The surface this nanobody covers is a mostly helical face of the gyrase inhibitor ParE from Alphaproteobacteria, with a short strand along one side. It mixes arginines, acidic residues and hydrophobic side chains.

Target sequence: MRAELTDLAERDIRHILRSTIKLFGPKQVRAYAAVIERGIAMVAEEPERPVSAACDELVPGVRRLNLEHAAKRRGGASHCLYYIRGRLKDGSEGIIVVRVLHERMEPRHRLVRRL

Starting nanobody: EVQLVESGGGVVQPGGSLRLSCAASGFFIIMYSMSWVRQAPGKGPEWVSSIRAFTGTKLYADSVKGRFTISRDNSKNTLYLQMNSLRPEDTALYYCAKEATRDDPGGYSSQGTLVTVSS

Co-folded model of the target and the binder:
Amino acid sequence: MRAELTDLAERDIRHILRSTIKLFGPKQVRAYAAVIERGIAMVAEEPERPVSAACDELVPGVRRLNLEHAAKRRGGASHCLYYIRGRLKDGSEGIIVVRVLHERMEPRHRLVRRL
Amino acid sequence: EVQLVESGGGVVQPGGSLRLSCAASGFFIIMYSMSWVRQAPGKGPEWVSSIRAFTGTKLYADSVKGRFTISRDNSKNTLYLQMNSLRPEDTALYYCAKEATRDDPGGYSSQGTLVTVSS
């Protein structure tokens, strides 16, 4: 299955990576970008994988994957992908990443407000 | 400062191949949708191909599908266009572009490299 990002999800990732540059430098940005890319591939390959969680109590059909499962070591990431099944721009069914949020952020407000 | 520097243009016979490169500095290419655009003499710009931020989804104009391949090397911060089975109508100035976004409104284009396909 293929994955797409919403504009908000792309913006979330750019914000995360700009903060990473500022705090840790460009080498760490490339490493964390690879973790994010791997996490997106993981949810596209197996959307309901055991390490992902349904978040139906927040928004029906939304799932969450903590990017620590895409990192090479425990604690190697602190953000979650929030994603749904949906129709991609080419008309095929796929995975849509709707937000990428820090694991400590309360997701309800950010997921419900799509604007 | 943002710079995009392309290379790999030249003269080639019909049926030949070229590989264009676009080295980026001042930003990370993985963060943005990147495109190749061409402009033939006396014509307006024509979008050729794009690669999406993060996912790396590749898109092609119908005129080049199956002959051209866009790619990127994030470790070298470089965008590529592999052009195979070249035709005279592919003759154009080719340049790469960074897409502007809402949170980063700066769009940028390279100067361009000439590709000439002729006998």
């Amino acid at each position: 299955m293929r994955a797409e990002l919403t504009d908000l999800a792309e913006r979330d990732i750019r914000h995360i990576l700009r903060s990473t540059i500022k705090l840790f430098g460009p080498k760490q940005v490339r490493a964390y970008a690879a973790v994010i890319e791997r996490g997106i591939a993981m949810v596209a390959e197996e959307p309901e994988r055991p390490v992902s969680a349904a978040c139906d109590e927040l928004v029906p059909g939304v799932r969450r994957l903590n990017l620590e499962h895409a990192a090479k070591r425990r604690g190697g990431a602190s953000h979650c992908l929030y994603y749904i099944r949906g129709r991609l721009k080419d008309g095929s069914e796929g995975i849509i990443v709707v937000r990428v949020l820090h694991e400590r952020m309360e997701p309800r407000h950010r997921l419900v407000r799509r604007l | 400062e943002v710079q995009l520097v392309e290379s790999g243009g030249g003269v080639v016979q019909p049926g030949g191949s070229l590989r264009l490169s676009c080295a980026a500095s001042g930003f990370f290419i993985i963060m943005y949708s990147m495109s190749w655009v061409r402009q033939a003499p006396g014509k307006g710009p024509e979008w050729v191909s794009s690669i999406r931020a993060f996912t790396g989804t590749k898109l092609y104009a119908d005129s080049v599908k199956g002959r051209f391949t866009i790619s990127r090397d994030n470790s070298k911060n470089t965008l590529y266009l592999q052009m195979n089975s070249l035709r005279p109508e592919d003759t154009a100035l080719y340049y790469c572009a960074k897409e502007a976004t809402r949170d980063d409104p700066g769009g940028y284009s390279s100067q361009g490299t000439l590709v000439t396909v002729s006998s």

Numbering runs sequentially along each chain and follows no antibody scheme. All structures and binding outcomes here are computed predictions, not measurements. Each step makes one substitution in the baseline, meaning the best design so far.

## Step 1: Y32

If you change Y to E at position 32, predicted binding drops sharply. The tyrosine lies against target R14 and hydrogen bonds to target R18. Glutamate looks like a natural partner for those arginines, but the variant cannot be placed reliably on the target, so there are no contacts to explain the loss.

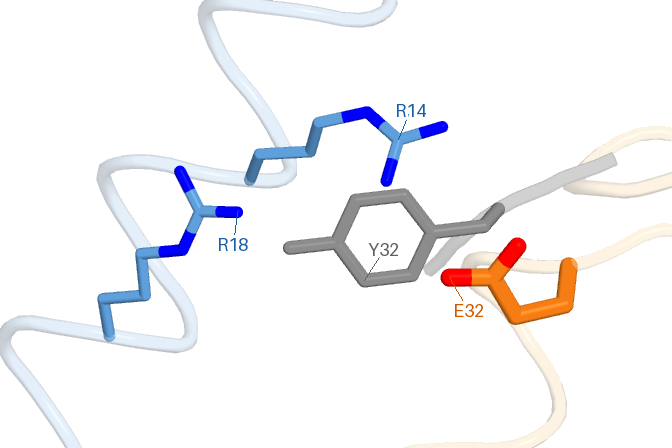
Y to E at position 32 with target R14 and R18, showing the old side chain in gray, the new one in orange and target residues in blue. Dashes in these pictures mark polar contacts in a single prediction; only those that persist from model to model count as bonds in the text.

## Step 2: R102

The variant with R to S at position 102 has higher predicted affinity than the baseline. The arginine sits near target R11, positive against positive, whereas serine hydrogen bonds to target D7. Both the relief of repulsion and the new bond probably help. S102 is carried forward.

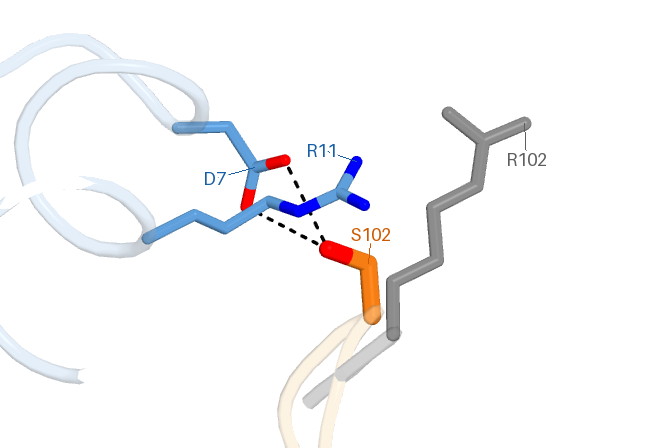
R to S at position 102, with target D7 and R11.

## Step 3: T55

Here the binder takes T to D at position 55, and its modelled affinity falls steeply. Threonine rests against target L5. Aspartate keeps that contact, touches target E4 and hydrogen bonds to the L5 backbone, but it also brings negative charge near target E10. Binder S102 loses its bond to target D7 too. These costs seem to outweigh the gains, which include a hydrogen bond from binder N74 to target E37.

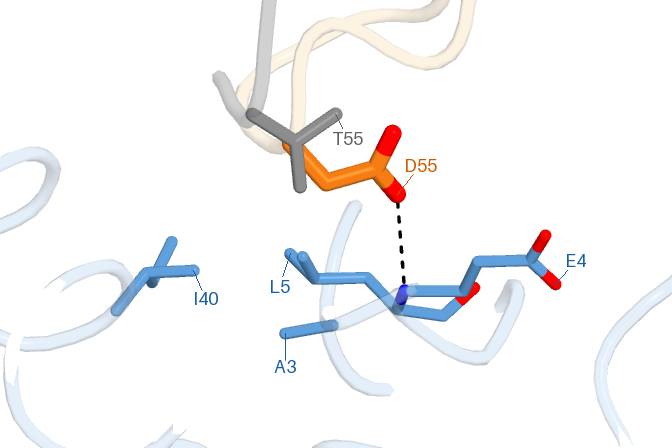
T to D at position 55, with target A3, E4, L5 and I40.

## Step 4: S102

With S to K at position 102, predicted recognition of the target is poorer. Lysine gives up the hydrogen bond to target D7 and finds no lasting partner. It could in principle pair with D7, but nearby target R11 probably discourages a positive charge.

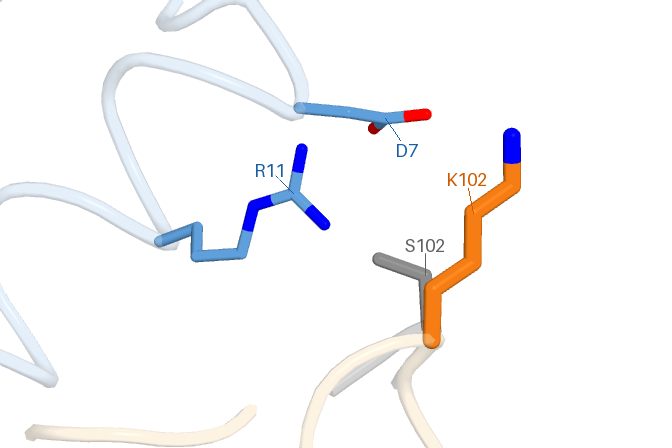
S to K at position 102, with target D7 and R11.

## Step 5: F28

The substitution F to G at position 28 underperforms the baseline in predicted binding. The ring covers a hydrophobic patch formed by target I21, P26 and V29. Glycine makes no stable contact, so the likely cost is leaving that patch exposed.

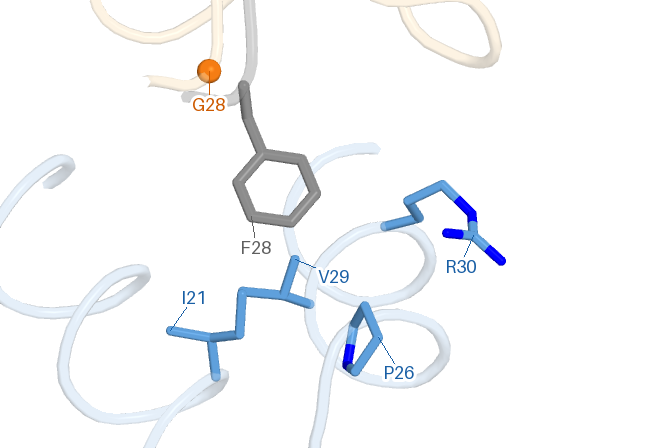
F to G at position 28, with target I21, P26, V29 and R30.

## Step 6: I30

Relative to the baseline, I to F at position 30 strengthens the modelled association. Isoleucine reaches only target A33, while phenylalanine also meets target L17, V29 and R30. A better hydrophobic fit against this helical surface is a plausible reason. F30 joins S102 in the baseline.

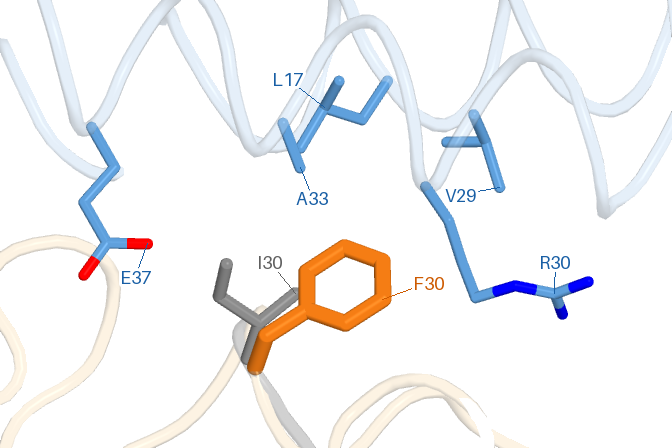
I to F at position 30, with target L17, V29, R30 and A33.

## Step 7: D103

If you change D to G at position 103, predicted binding goes down. Aspartate leans on target R11 and forms salt bridges with target R14 and R18. Glycine keeps none of this, and binder S102 lets go of target D7. The arginine cluster appears to need its countercharge.

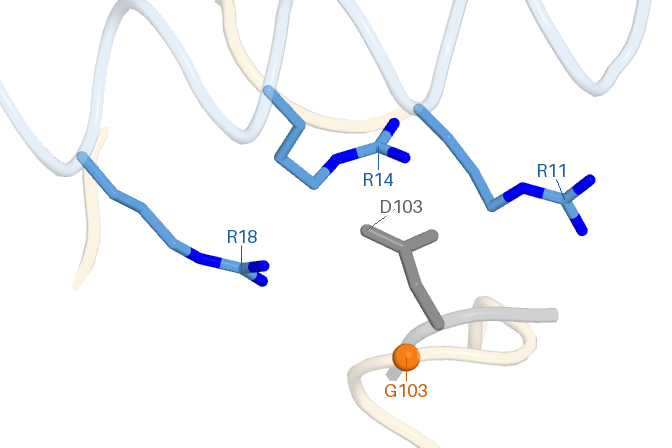
D to G at position 103, with target R11, R14 and R18.

## Step 8: Y32

The variant with Y to E at position 32, now made alongside F30 and S102, has lower computed affinity than the baseline. This time glutamate forms a salt bridge with target R14, and binder R72 pairs with target E37. However, tyrosine's packing against R14 and its bond to target R18 are gone, and binder F28, F30 and S102 lose touch with target V29, L17 and D7, respectively. Charge pairing seems a poor replacement for the ring.

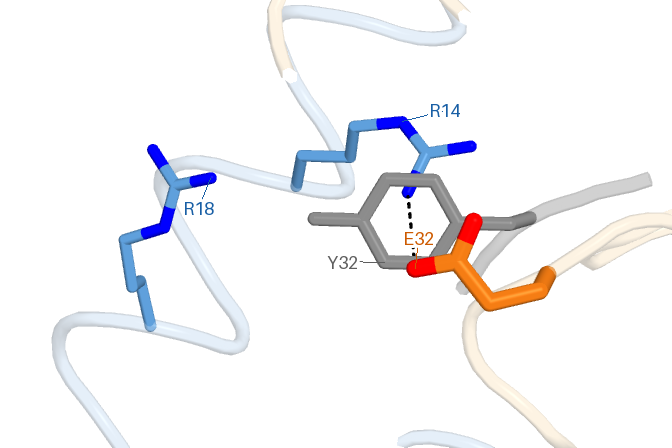
Y to E at position 32, with target R14 and R18.

## Step 9: F54

The binder is modified by F to Y at position 54, and its predicted affinity falls a long way. Phenylalanine nestles among target L5, E10, I13, R14 and L17. Tyrosine no longer reaches R14 or L17, while binder F30 loses target V29 and binder S102 loses target D7. The pocket probably cannot accommodate the added hydroxyl, which takes up room and is costly to bury without a partner.

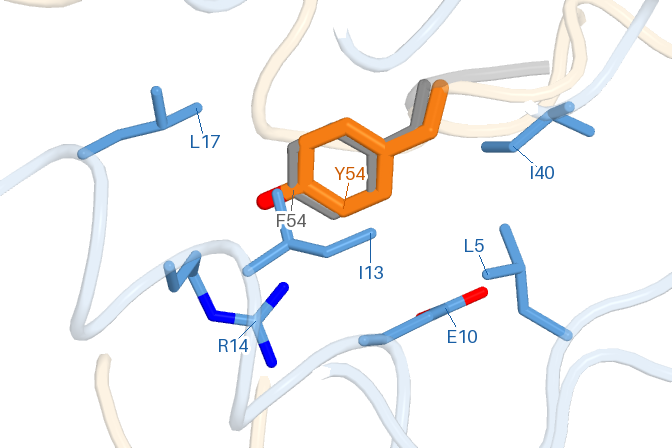
F to Y at position 54, with target L5, E10, I13, R14 and L17.

## Step 10: D103

With D to E at position 103, modelled recognition is poorer. Glutamate keeps the salt bridges to target R14 and R18 and lies against target R11 and R14, but the bond from binder S102 to target D7 disappears. The extra methylene may shift the loop, so charge alone does not seem sufficient.

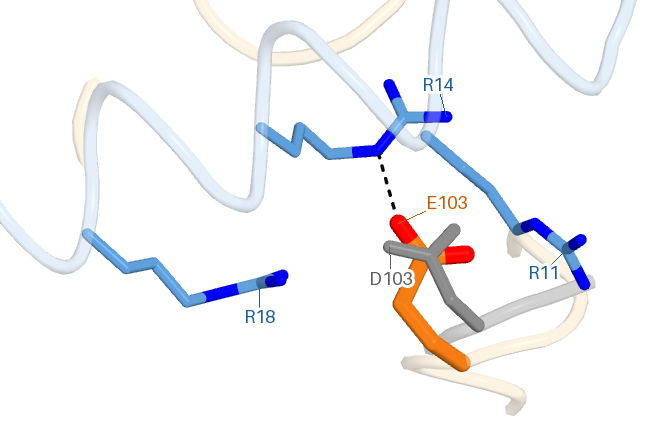
D to E at position 103, with target R11, R14 and R18.

## Step 11: S102

The substitution S to E at position 102 trails the baseline in predicted binding. It trades the hydrogen bond to target D7 for a salt bridge with target R11, and binder F30 slips off target V29 and R30. That lost packing, perhaps together with an acid placed near D7, may cost more than the bridge returns.

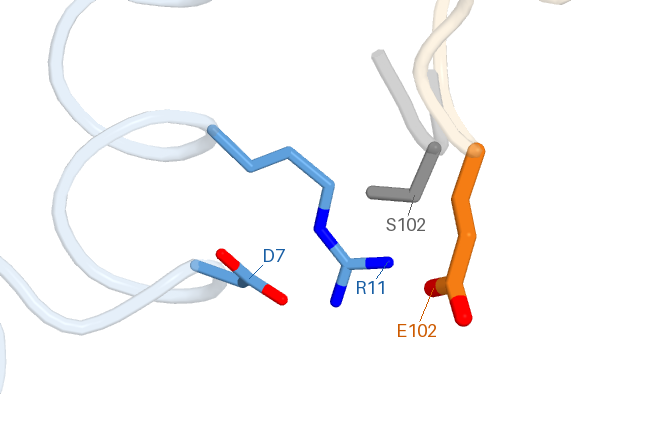
S to E at position 102, with target D7 and R11.

## Step 12: D103

Relative to the baseline, D to I at position 103 greatly weakens the predicted association. Isoleucine touches target R18 but cannot replace the salt bridges to it and target R14. Binder F30, T101 and S102 also part from target R30, R14 and D7, respectively. A branched hydrophobe among arginines may disturb its neighbours as well as removing the charge, which would explain a larger loss than with glycine.

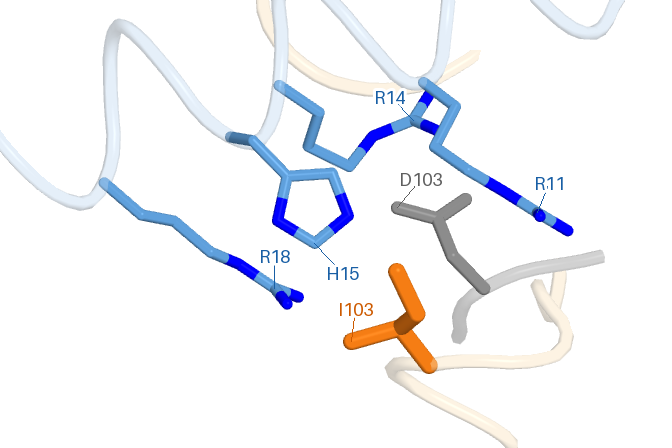
D to I at position 103, with target R11, R14, H15 and R18.

## Step 13: Y32

If you change Y to D at position 32, binding is expected to go down. The short aspartate only grazes target R14 and lacks tyrosine's bond to target R18. Binder D103 loses its hold on target R11 and R14, and binder S102 on target D7, although binder R72 gains a salt bridge to target E37. Neither acid seems able to stand in for the ring's packing.

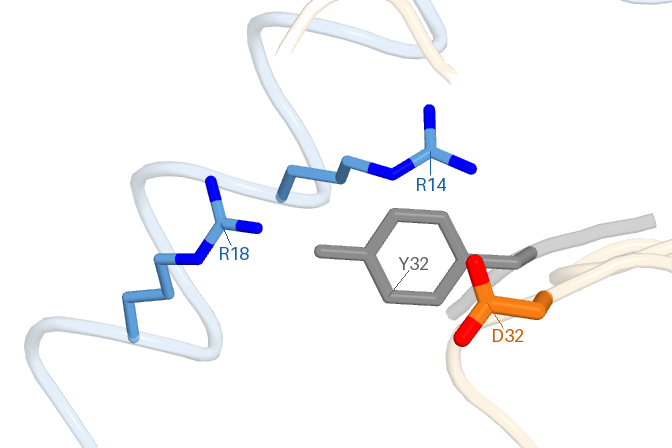
Y to D at position 32, with target R14 and R18.

## Step 14: S102

The variant with S to G at position 102 shows decreased predicted affinity. Glycine merely brushes target R11 and loses the bond to target D7. Binder F30 also leaves target L17 and V29, though binder N74 gains a backbone hydrogen bond with target R30. This suggests that serine contributes more than the absence of a charge.

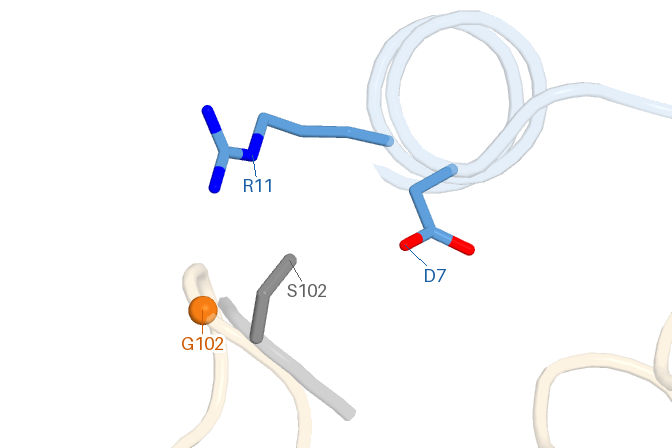
S to G at position 102, with target D7 and R11.

## Step 15: R52

Next the binder takes R to T at position 52, and its computed affinity falls. The arginine sits near the like charge of target K89, so removing it might seem helpful. Threonine, though, has no consistent partner, and binder F30 loses contact with target R30. These contacts do not fully explain the result.

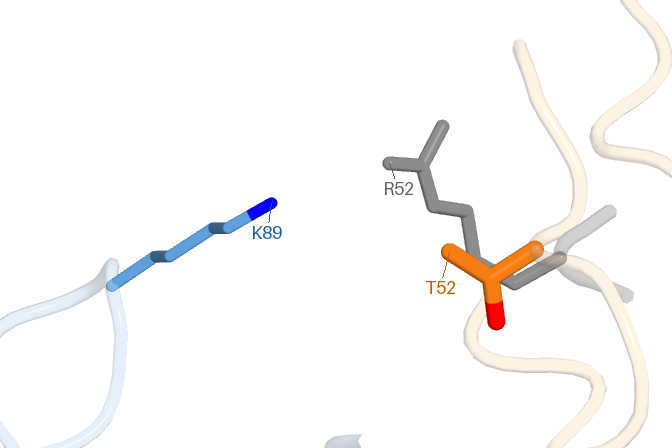
R to T at position 52, with target K89.

## Step 16: F30

With F to Q at position 30, predicted recognition is weaker. Glutamine hydrogen bonds to target E37 but abandons the ring's contacts with target L17, V29, R30 and A33. A polar bond that competes with water probably cannot repay the lost hydrophobic burial.

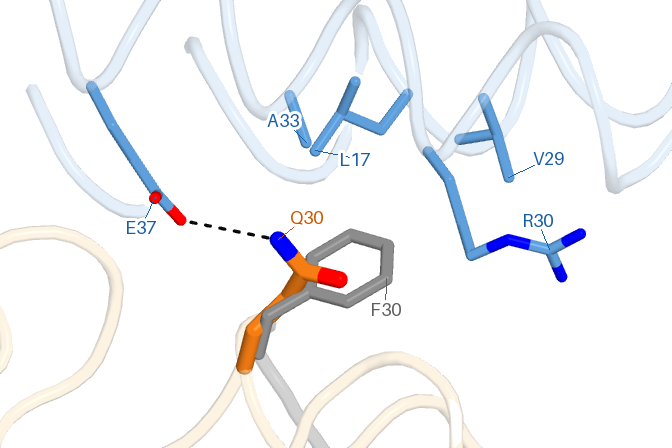
F to Q at position 30, with target L17, V29, R30, A33 and E37.

## Step 17: F30

The substitution F to L at position 30 outperforms the baseline in predicted binding, and it is kept. Leucine holds target R30 and A33 but gives up target L17 and V29, and binder F28 also loses V29. In exchange, binder M31 reaches target R18 and binder S75 meets target R30. The smaller hydrophobe may let the surrounding residues settle closer, so overall fit seems to matter more than reach.

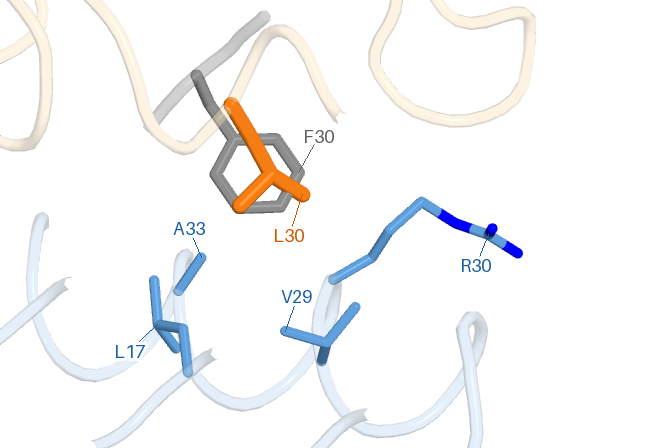
F to L at position 30, with target L17, V29, R30 and A33.

## What this surface wants

The best design combines I to L at position 30 with R to S at position 102. It is predicted to bind far better than the starting nanobody, with a confidently modelled interface.

Final sequence: EVQLVESGGGVVQPGGSLRLSCAASGFFILMYSMSWVRQAPGKGPEWVSSIRAFTGTKLYADSVKGRFTISRDNSKNTLYLQMNSLRPEDTALYYCAKEATSDDPGGYSSQGTLVTVSS

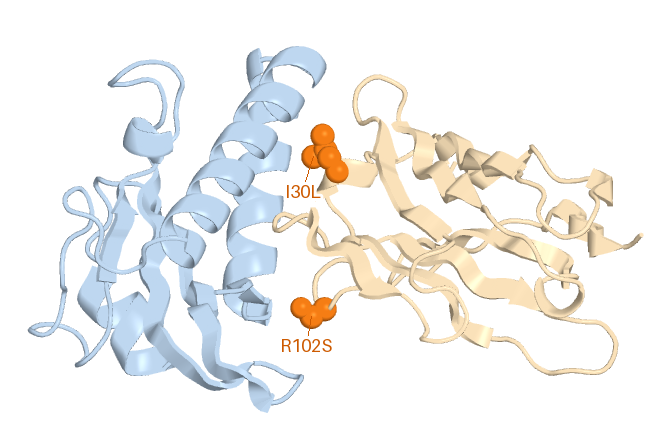
The whole final complex, with the target in pale blue, the binder in pale orange and the changed side chains, L30 and S102, as orange spheres.

On the hydrophobic parts of the site, the predictions favor binder F54 in the pocket around target L5, I13 and L17, and binder F28 over target I21 and P26. Binder position 30 wants a well-fitting hydrophobe against target R30 and A33, with leucine ahead of phenylalanine and both ahead of isoleucine and glutamine. Binder M31 also lies along target R14, L17, R18 and I21, though no substitution tests it.

At target R14 and R18, the predictions favor binder Y32 for packing and hydrogen bonding, and binder D103 as a short countercharge. Binder position 102, near both target D7 and R11, does best with serine, a small, neutral hydrogen bond donor. Binder T55 is worth keeping against target L5, as is binder R52, which forms a salt bridge with target E10 in the final model.

The predictions argue most strongly against a hydroxyl on the ring at binder position 54, aspartate at 55 and a branched hydrophobe at 103. They also disfavor an acid at 32, either charge at 102, and glycine at 28, 102 or 103. Although this face is rich in arginine, they favor keeping the well-placed acid at 103 and the packing around it over adding acids at the other positions tried.